Fitting a nanobody to a bacterial hydrolase

A glutamate on one of the target's helices was the most distinctive residue of this site, with the starting nanobody's CDR1 and CDR2 loops gathered around it. The target was bacterial 2-amino-thiazoline-4-carboxylic acid hydrolase. All structures and binding outcomes here were predicted by computation, and none was measured.

Target sequence: MDDELPILEIRRIEANIIKPIYEEMVIELGEEKARQILTTAINKDAVRQGMELAASTNLPNNLETFDSLMVRWSKGDALTKEPVHTSENRLEFNVTRCKYAETYAEMGLSHIGAILSCGRDGSLCEGYNPEVTLTRTQTIMSGATHCDFRFKIDK

Starting nanobody: EVQLVESGGGLVQPGGSLRLSCAASGFTFSDYYMSWVRQAPGKGLEWIGRINFRGGTNYNPSLESLVTISRDNSKNTLYLQMNSLRAEDTATYYCARDNNFLDGSIEGLDYWGQGTTVTVSS

The predicted pose of the binder on its target:
């Protein structure tokens, strides 16, 4: 049995305390500055988390290993994924349902949901392996029908 | 205060090359993705590409063969190398600080330089 919390539950716990902190930052600094501080902090944390993912395994830090480690983000049916293309240097899928977006809406946090989750994804893979890049042109969080995840290794 | 200052624009012949620079100050440059955007006379904004913290790049597919974005974090400088320039590449080129939301979107660009003008003319 896997005793680790699903990432969705971790994001919910984090968002519960981030919400009052963000609200106070808005009061003191205005929303533009509050968003900037939050974005910077979340991006740095995502890089750190990616580095921890890379260190958590003896397997090569390639896309196949990355895909296997990302299962935790899907636990609890948090993501519905449709494969598009998988090879040694490409990992591509669409997300057609995102419970992270649903959770933030339930918490009254839709306006920062992209910062709390979507914005982490590029930084996460950069922390995992600096040769990996993410291309994504739309998200469910921003109102699209799906998120178009396209991970690649250029070298 | 955040400042982005582009330089290196000017007149260039078709087929020529040009390297633009963007000097950044007022923030920790290495903590941000950066983007280049251009605007041809009388046209809308066209996103060129972005570069992540450690130099990985994503480009507008229509421009990918023509441009290379790089950064030097020790000098707080962003670069845009353009090759095989055409008359249609005449534009004002802007660097911008990128909040890492979406490729191809200018919504996440929170600070912009004043731009540098490139004219490609025979």
């Amino acid at each position: 049995m896997d005793d680790e919390l699903p990432i969705l539950e971790i994001r919910r716990i984090e968002a519960n305390i981030i919400k009052p902190i963000y609200e106070e930052m808005v009061i003191e600094l205005g929303e533009e500055k509050a968003r900037q501080i939050l974005t910077t902090a979340i991006n740095k944390d995502a890089v750190r988390q990616g580095m921890e993912l890379a260190a958590s395994t003896n397997l090569p830090n390639n896309l196949e290993t990355f895909d296997s480690l990302m299962v935790r983000w899907s636990k609890g049916d948090a993501l519905t994924k449709e494969p598009v293309h998988t090879s040694e240097n490409r990992l591509e899928f669409n997300v057609t349902r995102c419970k992270y977006a649903e959770t933030y809406a339930e918490m009254g946090l839709s306006h920062i949901g992209a910062i709390l989750s979507c914005g982490r994804d590029g930084s996460l893979c950069e922390g995992y392996n600096p040769e990996v890049t993410l291309t994504r042109t739309q998200t469910i969080m921003s109102g699209a029908t799906h998120c178009d995840f396209r991970f690649k290794i250029d070298k | 205060e955040v400042q982005l200052v582009e330089s290196g624009g000017g007149l260039v012949q078709p087929g020529g090359s040009l390297r633009l620079s963007c000097a950044a100050s007022g923030f920790t440059f290495s903590d941000y993705y950066m983007s280049w955007v251009r605007q041809a006379p009388g046209k809308g904004l066209e996103w060129i590409g972005r570069i992540n913290f450690r130099g990985g790049t994503n480009y507008n597919p229509s421009l990918e063969s023509l441009v290379t974005i790089s950064r030097d974090n020790s000098k707080n400088t962003l670069y845009l190398q353009m090759n095989s320039l055409r008359a249609e590449d005449t534009a004002t080129y802007y660097c911008a600080r990128d909040n890492n939301f979406l490729d191809g979107s200018i919504e996440g660009l929170d600070y912009w330089g004043q731009g540098t003008t490139v004219t490609v003319s025979s």

Numbering runs sequentially along each chain, not by an antibody scheme, and the glutamate is target Glu126. Each candidate was made from, and compared with, the best design so far, called the reference.

The first candidate, Y32T, F53K and Y111N, was disfavored by the calculation. In the reference, binder Tyr32 hydrogen-bonded to target Thr40, binder Phe53 lay against target Val47 and Glu126, and binder Tyr111 grazed target Glu32. The candidate could not be placed reliably, so its new contacts were unknown.

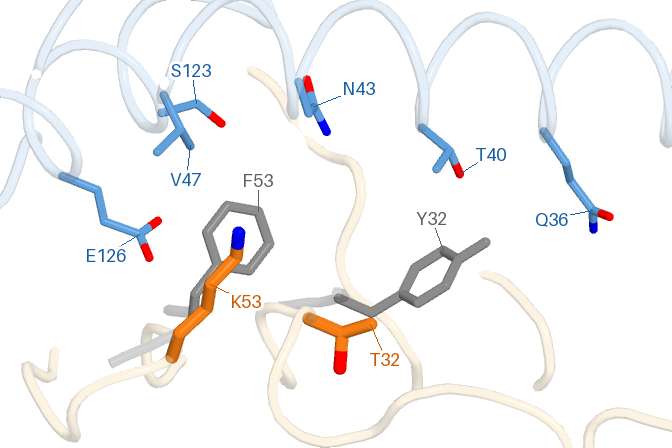
F53K and Y32T near target Thr40, Val47 and Glu126, with old side chains gray, new ones orange and target residues blue. Each close-up shows one of several predicted models, with close polar atoms joined by dashes; the text follows the consensus of the predictions, so the two can differ.

F53H, G56Y and D110H underperformed in silico. Binder Gly56 and Asp110 had only brushed target Thr133 and Gln36. Losing the phenyl ring or adding bulk at the glycine might have mattered, but there was no trustworthy structure to check.

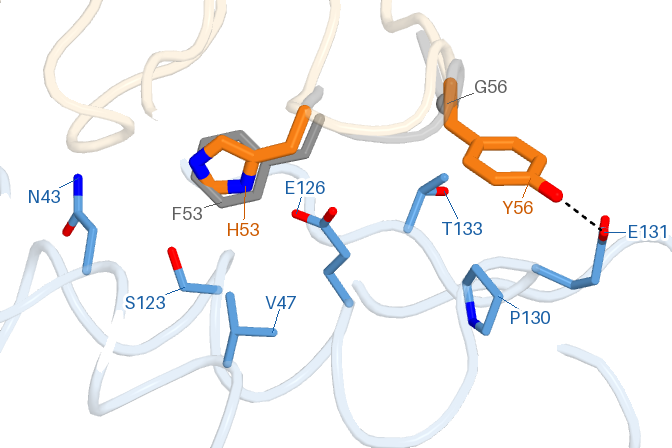
F53H and G56Y beside target Val47, Glu126 and Thr133.

With R54L, N99T and N100G, the modelled interface deteriorated. The original side chains had supplied, respectively, a salt bridge to target Glu126, packing against Thr39 and a hydrogen bond to Ser123. The new arrangement was too uncertain to interpret.

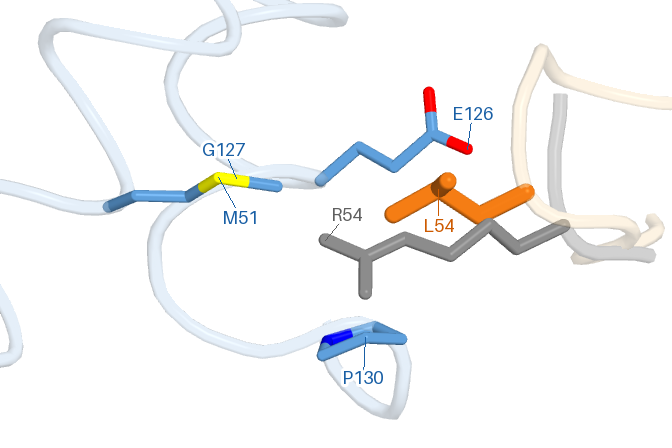
R54L near target Glu126 and Pro130.

G56Q alone weakened the modelled interaction and left the nanobody's placement unresolved. Glutamine may have been too large for this spot near target Thr133, or less suited than glycine to the CDR2 turn.

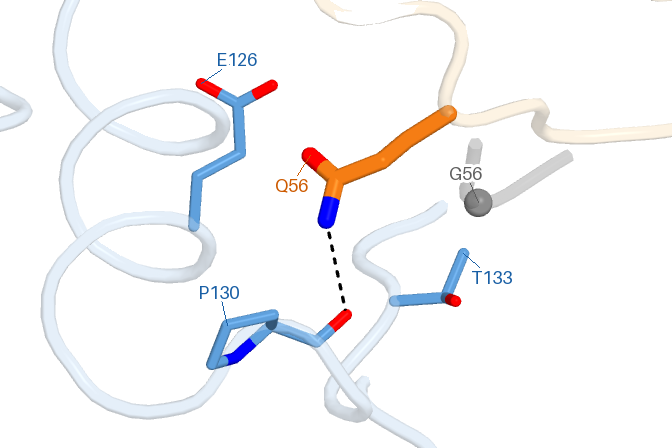
G56Q with target Glu126, Pro130 and Thr133.

F53N, R54H and N100Y were disfavored as a set. They removed the ring beside target Val47, the arginine paired with Glu126 and the amide bonded to Ser123. No dependable model emerged to show which loss counted.

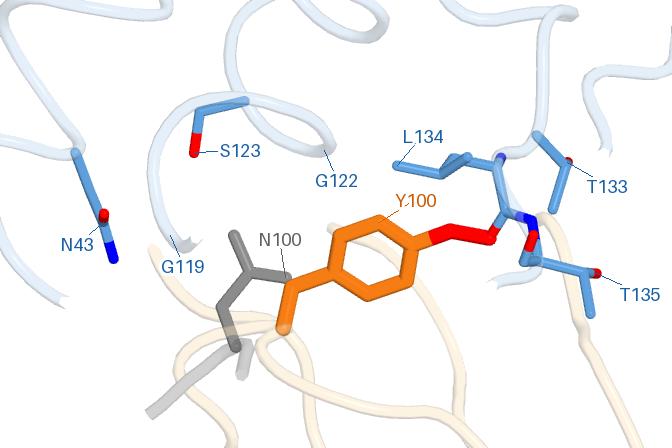
N100Y near target Asn43, Gly119 and Ser123.

D103T improved the modelled interface greatly and became the reference. Like the aspartate, binder Thr103 rested against target Thr135 and paired backbone to backbone with Arg136, but it traded a hydrogen bond to Thr135 for one to the Arg136 backbone. A neutral, beta-branched residue plausibly suited this strand edge better than a carboxylate. The gain came even though binder Arg54 lost its salt bridge to target Glu126.

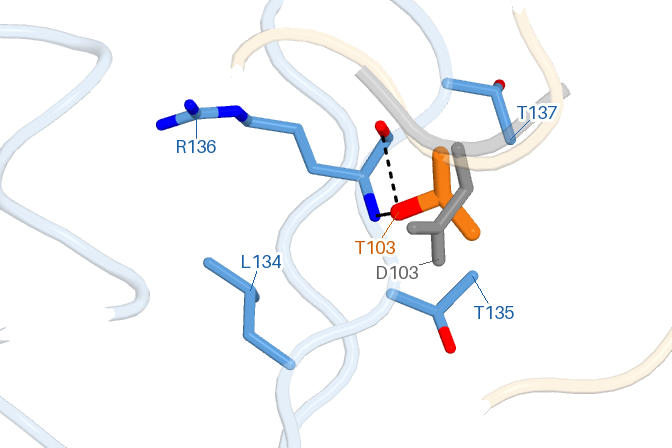
D103T alongside target Leu134, Thr135 and Arg136.

D31G, R54L and F101V underperformed this new reference in silico. Binder Gly31 gave up a salt bridge to target Lys44, and binder Leu54 touched target Glu126 without the earlier hydrogen bonds. Binder Phe101 had covered target Ala114, Ile115 and Gly119, whereas valine reached Ala114 and Cys118, perhaps filling that nonpolar patch less well.

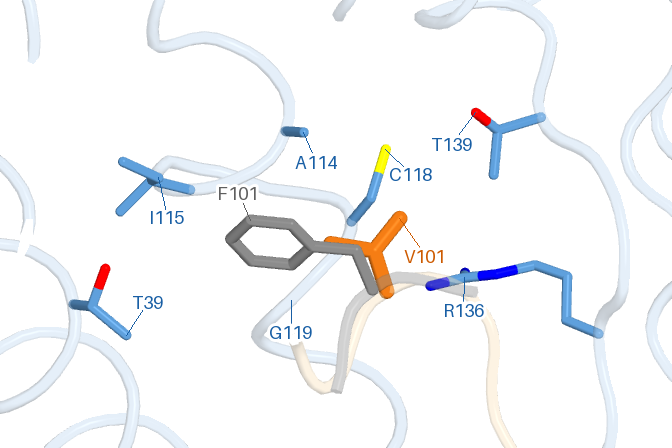
F101V against target Ala114, Ile115, Cys118 and Gly119.

The combination D31G, N52R and G56S made the modelled interaction weaker. Binder Arg52 kept the asparagine's contact with target Glu126 and added hydrogen bonds to the Pro130 and Val132 backbone. However, the salt bridge to target Lys44 disappeared, binder Arg54 came off target Pro130, and binder Ser56 made only glancing contact.

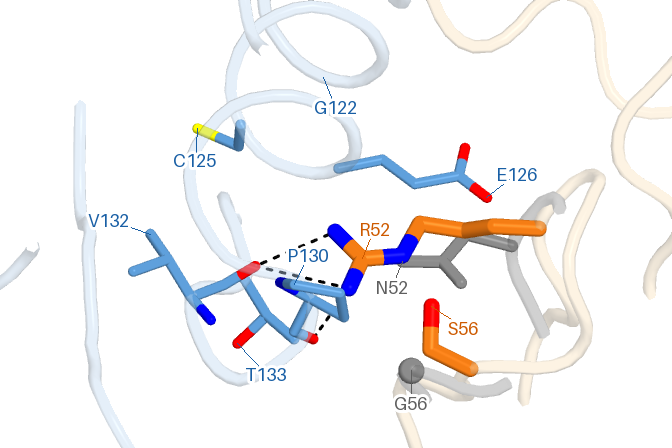
N52R and G56S near target Glu126, Pro130 and Val132.

N52R by itself was strongly disfavored by the calculation. The arginine again reached the backbone of target Pro130 and Val132, but binder positions 52 and 33 both stopped packing against target Glu126. In these surroundings, the new hydrogen bonds apparently did not repay the poorer fit.

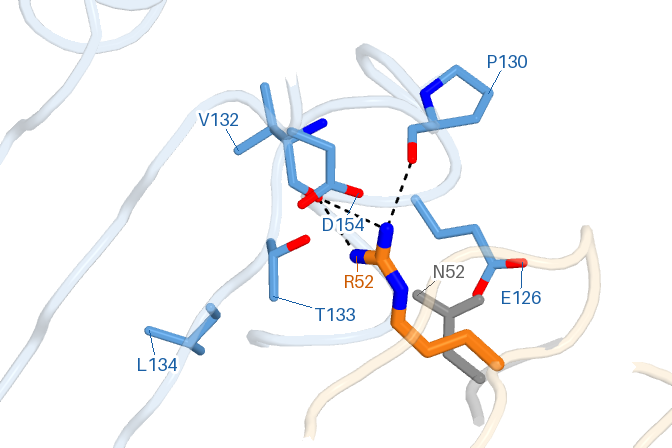
N52R with target Glu126, Pro130 and Val132.

Together, N52R, R54L and G56S left the modelled interface about level with the reference, which was retained. Binder Arg52 bonded to the backbone of target Leu134, while binder Leu54, Gly55 and Ser56 offered backbone hydrogen bonds to target Glu126. The two added replacements seemed to offset the arginine's cost, although binder Tyr33 lost its hold on the glutamate.

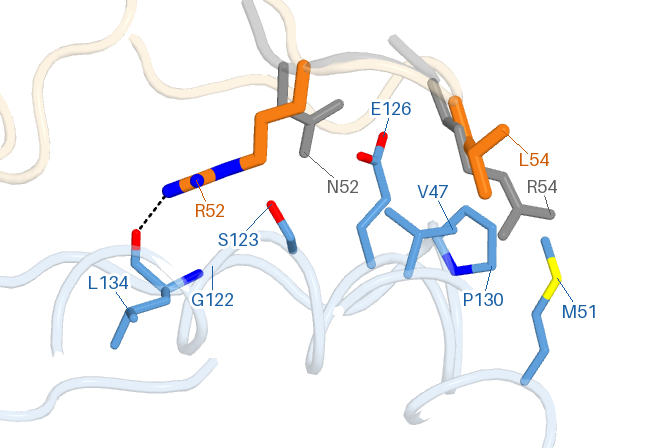
R54L and N52R around target Gly122, Glu126, Pro130 and Leu134.

With N52R, F53L and F101V, the modelled interface deteriorated sharply. Binder Arg52 bonded to the backbone of target Pro130 and Val132, but binder Leu53 lacked the phenylalanine's contacts with target Asn43 and Val47. Binder Val101 packed only against target Cys118, so nonpolar contact had thinned in both CDR2 and CDR3.

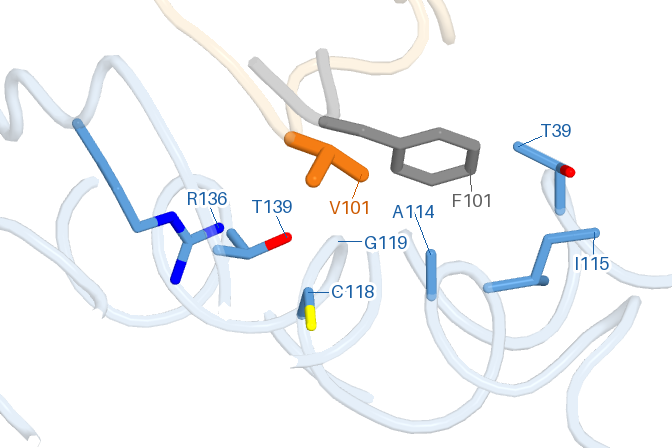
F101V near target Ala114, Ile115 and Cys118.

D31G, N52R and F53L outperformed the reference in silico by a wide margin and were carried forward with D103T. Binder Gly31 exchanged the salt bridge to target Lys44 for a backbone hydrogen bond to Asn43. Binder Leu53 settled against target Asn43, Lys44 and Val47, and binder Arg52 lay on target Glu126 while bonding to the backbone of Gly122, Pro130 and Val132. Glycine may have let the loops sit closer to the helix. Still, this candidate differed from the previous one in both gaining Gly31 and keeping Phe101, so neither could take sole credit.

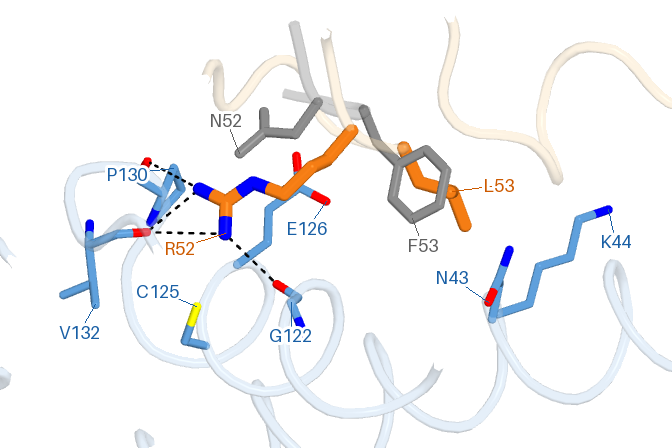
F53L and N52R among target Asn43, Lys44, Gly122 and Glu126.

Y32R, N58D and F101M weakened the modelled interaction. Binder Arg32 kept the tyrosine's contact with target Thr39 but not Gln36, and binder Met101 preserved the phenylalanine's contacts. Binder Asp58 lost the hydrogen bond to the target Leu134 backbone, possibly because a carboxylate cannot donate one as an amide can.

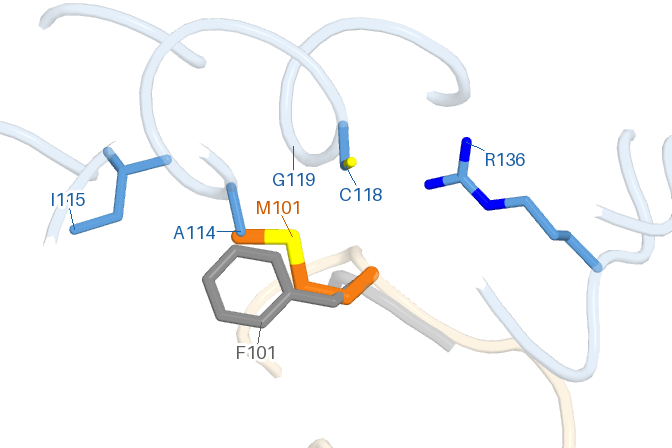
F101M against target Ala114, Ile115, Cys118 and Gly119.

The candidate carrying G26S, Y32F and R52K was disfavored by the calculation. Binder Ser26 stayed peripheral, and Phe32 packed as the tyrosine had. Binder Lys52 bonded to target Thr133 instead of Gly122, and binder Leu53 slipped off target Val47. Lysine may have been a poor substitute for arginine's broad hydrogen-bonding group, though it was not tested alone.

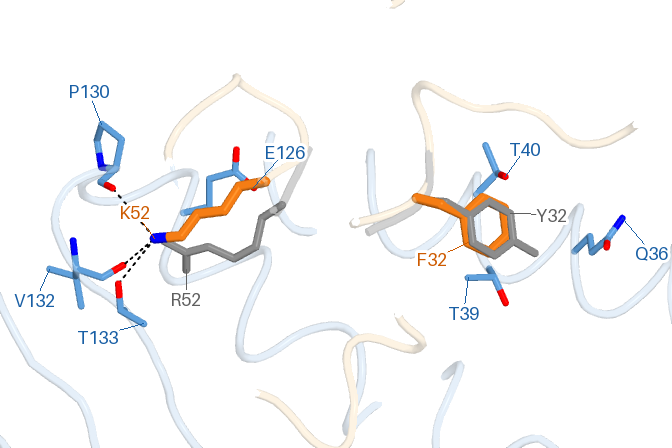
R52K and Y32F near target Gln36, Thr39, Glu126 and Thr133.

R52G, L53F and T103D made the modelled interaction much weaker. Binder Gly52 lost all the arginine's bonds to the target backbone, and binder Phe53 lacked the leucine's contact with target Lys44. Binder Asp103 kept its backbone pairing but not the threonine's additional bonds to target Leu134 and Arg136, in line with the earlier single replacement there.

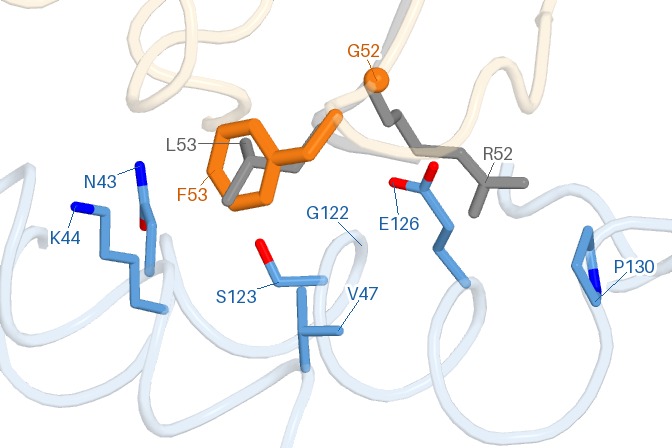
L53F and R52G beside target Asn43, Lys44, Val47 and Glu126.

T28S, F101M and T103H underperformed in silico. Binder Ser28 and Met101 kept their predecessors' contacts, while binder His103 touched target Leu134 without hydrogen-bonding to it. Farther away, binder Gly55 and Gly56 lost backbone bonds to target Glu126. The modest local changes did not clearly explain the outcome.

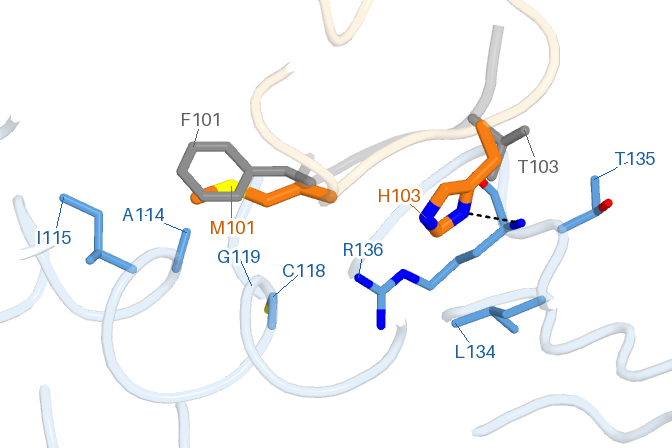
F101M and T103H with target Ala114, Ile115, Leu134 and Arg136.

With S30D, G56S and N100G, the modelled interface improved, and this candidate became the reference. Binder Asp30 formed a salt bridge with target Lys44, which the serine had hardly reached. Binder Ser56 kept the glycine's backbone bond to target Glu126 and added hydrogen bonds to that glutamate and the Pro130 backbone. These gains may have outweighed the bonds to target Asn43 and Gly119 that were lost with binder Asn100.

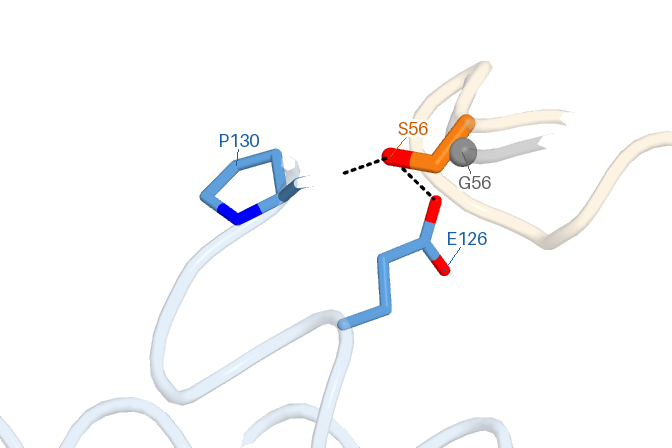
G56S next to target Glu126 and Pro130.

Y32D was disfavored by the calculation. Binder Asp32 gained a hydrogen bond to target Thr40 but gave up the ring's packing against Gln36 and Thr39, and binder Arg52 lost its bonds to target Gly122 and Val132. The ring probably helped seat the neighboring loops as well as covering the helix.

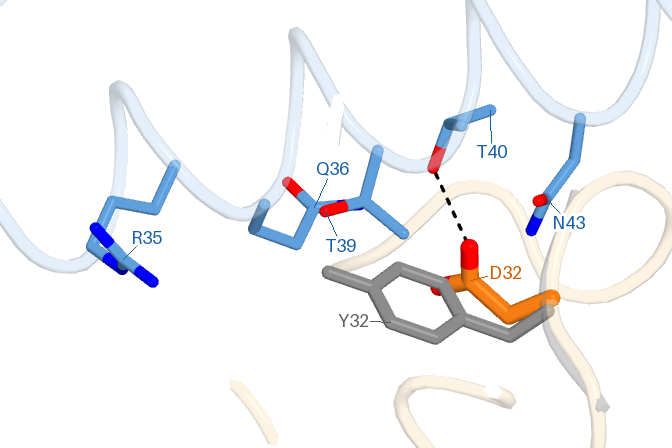
Y32D near target Gln36, Thr39 and Thr40.

The best design overall carried S30D, D31G, N52R, F53L, G56S, N100G and D103T. It far outperformed the starting nanobody in silico, and its interface was predicted with confidence.

Final nanobody: EVQLVESGGGLVQPGGSLRLSCAASGFTFDGYYMSWVRQAPGKGLEWIGRIRLRGSTNYNPSLESLVTISRDNSKNTLYLQMNSLRAEDTATYYCARDNGFLTGSIEGLDYWGQGTTVTVSS

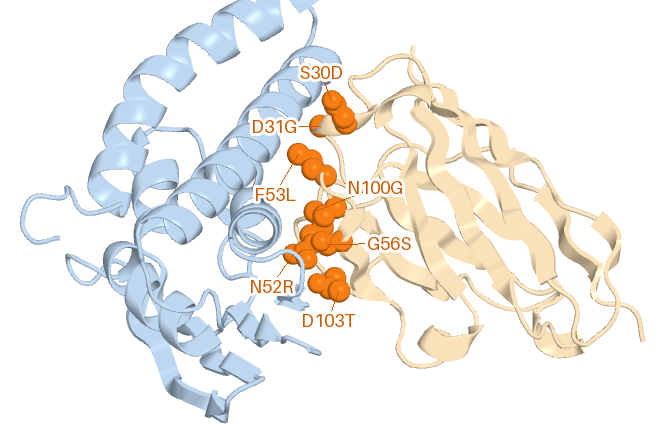
The whole final complex, with the target pale blue, the binder pale orange and side chains that differ from the start as orange spheres.

For this target, the predictions favored a CDR2 loop that wrapped Glu126 in backbone hydrogen bonds from binder positions 53 to 56, with a small serine at 56. They also favored binder Arg52 reaching the target backbone and Leu53 against target Asn43, Lys44 and Val47, but that pair gained only with Gly31 and Phe101 present. An aspartate at binder position 30 suited target Lys44.

In CDR3, the clearest predicted preference was threonine at binder position 103, along the strand edge at target Leu134 to Arg136. The favored designs also kept binder Phe101 over target Ala114 and Ile115, binder Tyr32 on the helix bearing target Gln36 and Thr39, and binder Asn58 at the target Leu134 backbone. The calculations argued against aspartate at binder positions 32 and 103, a large side chain at 56, and arginine at 52 without supporting changes around it.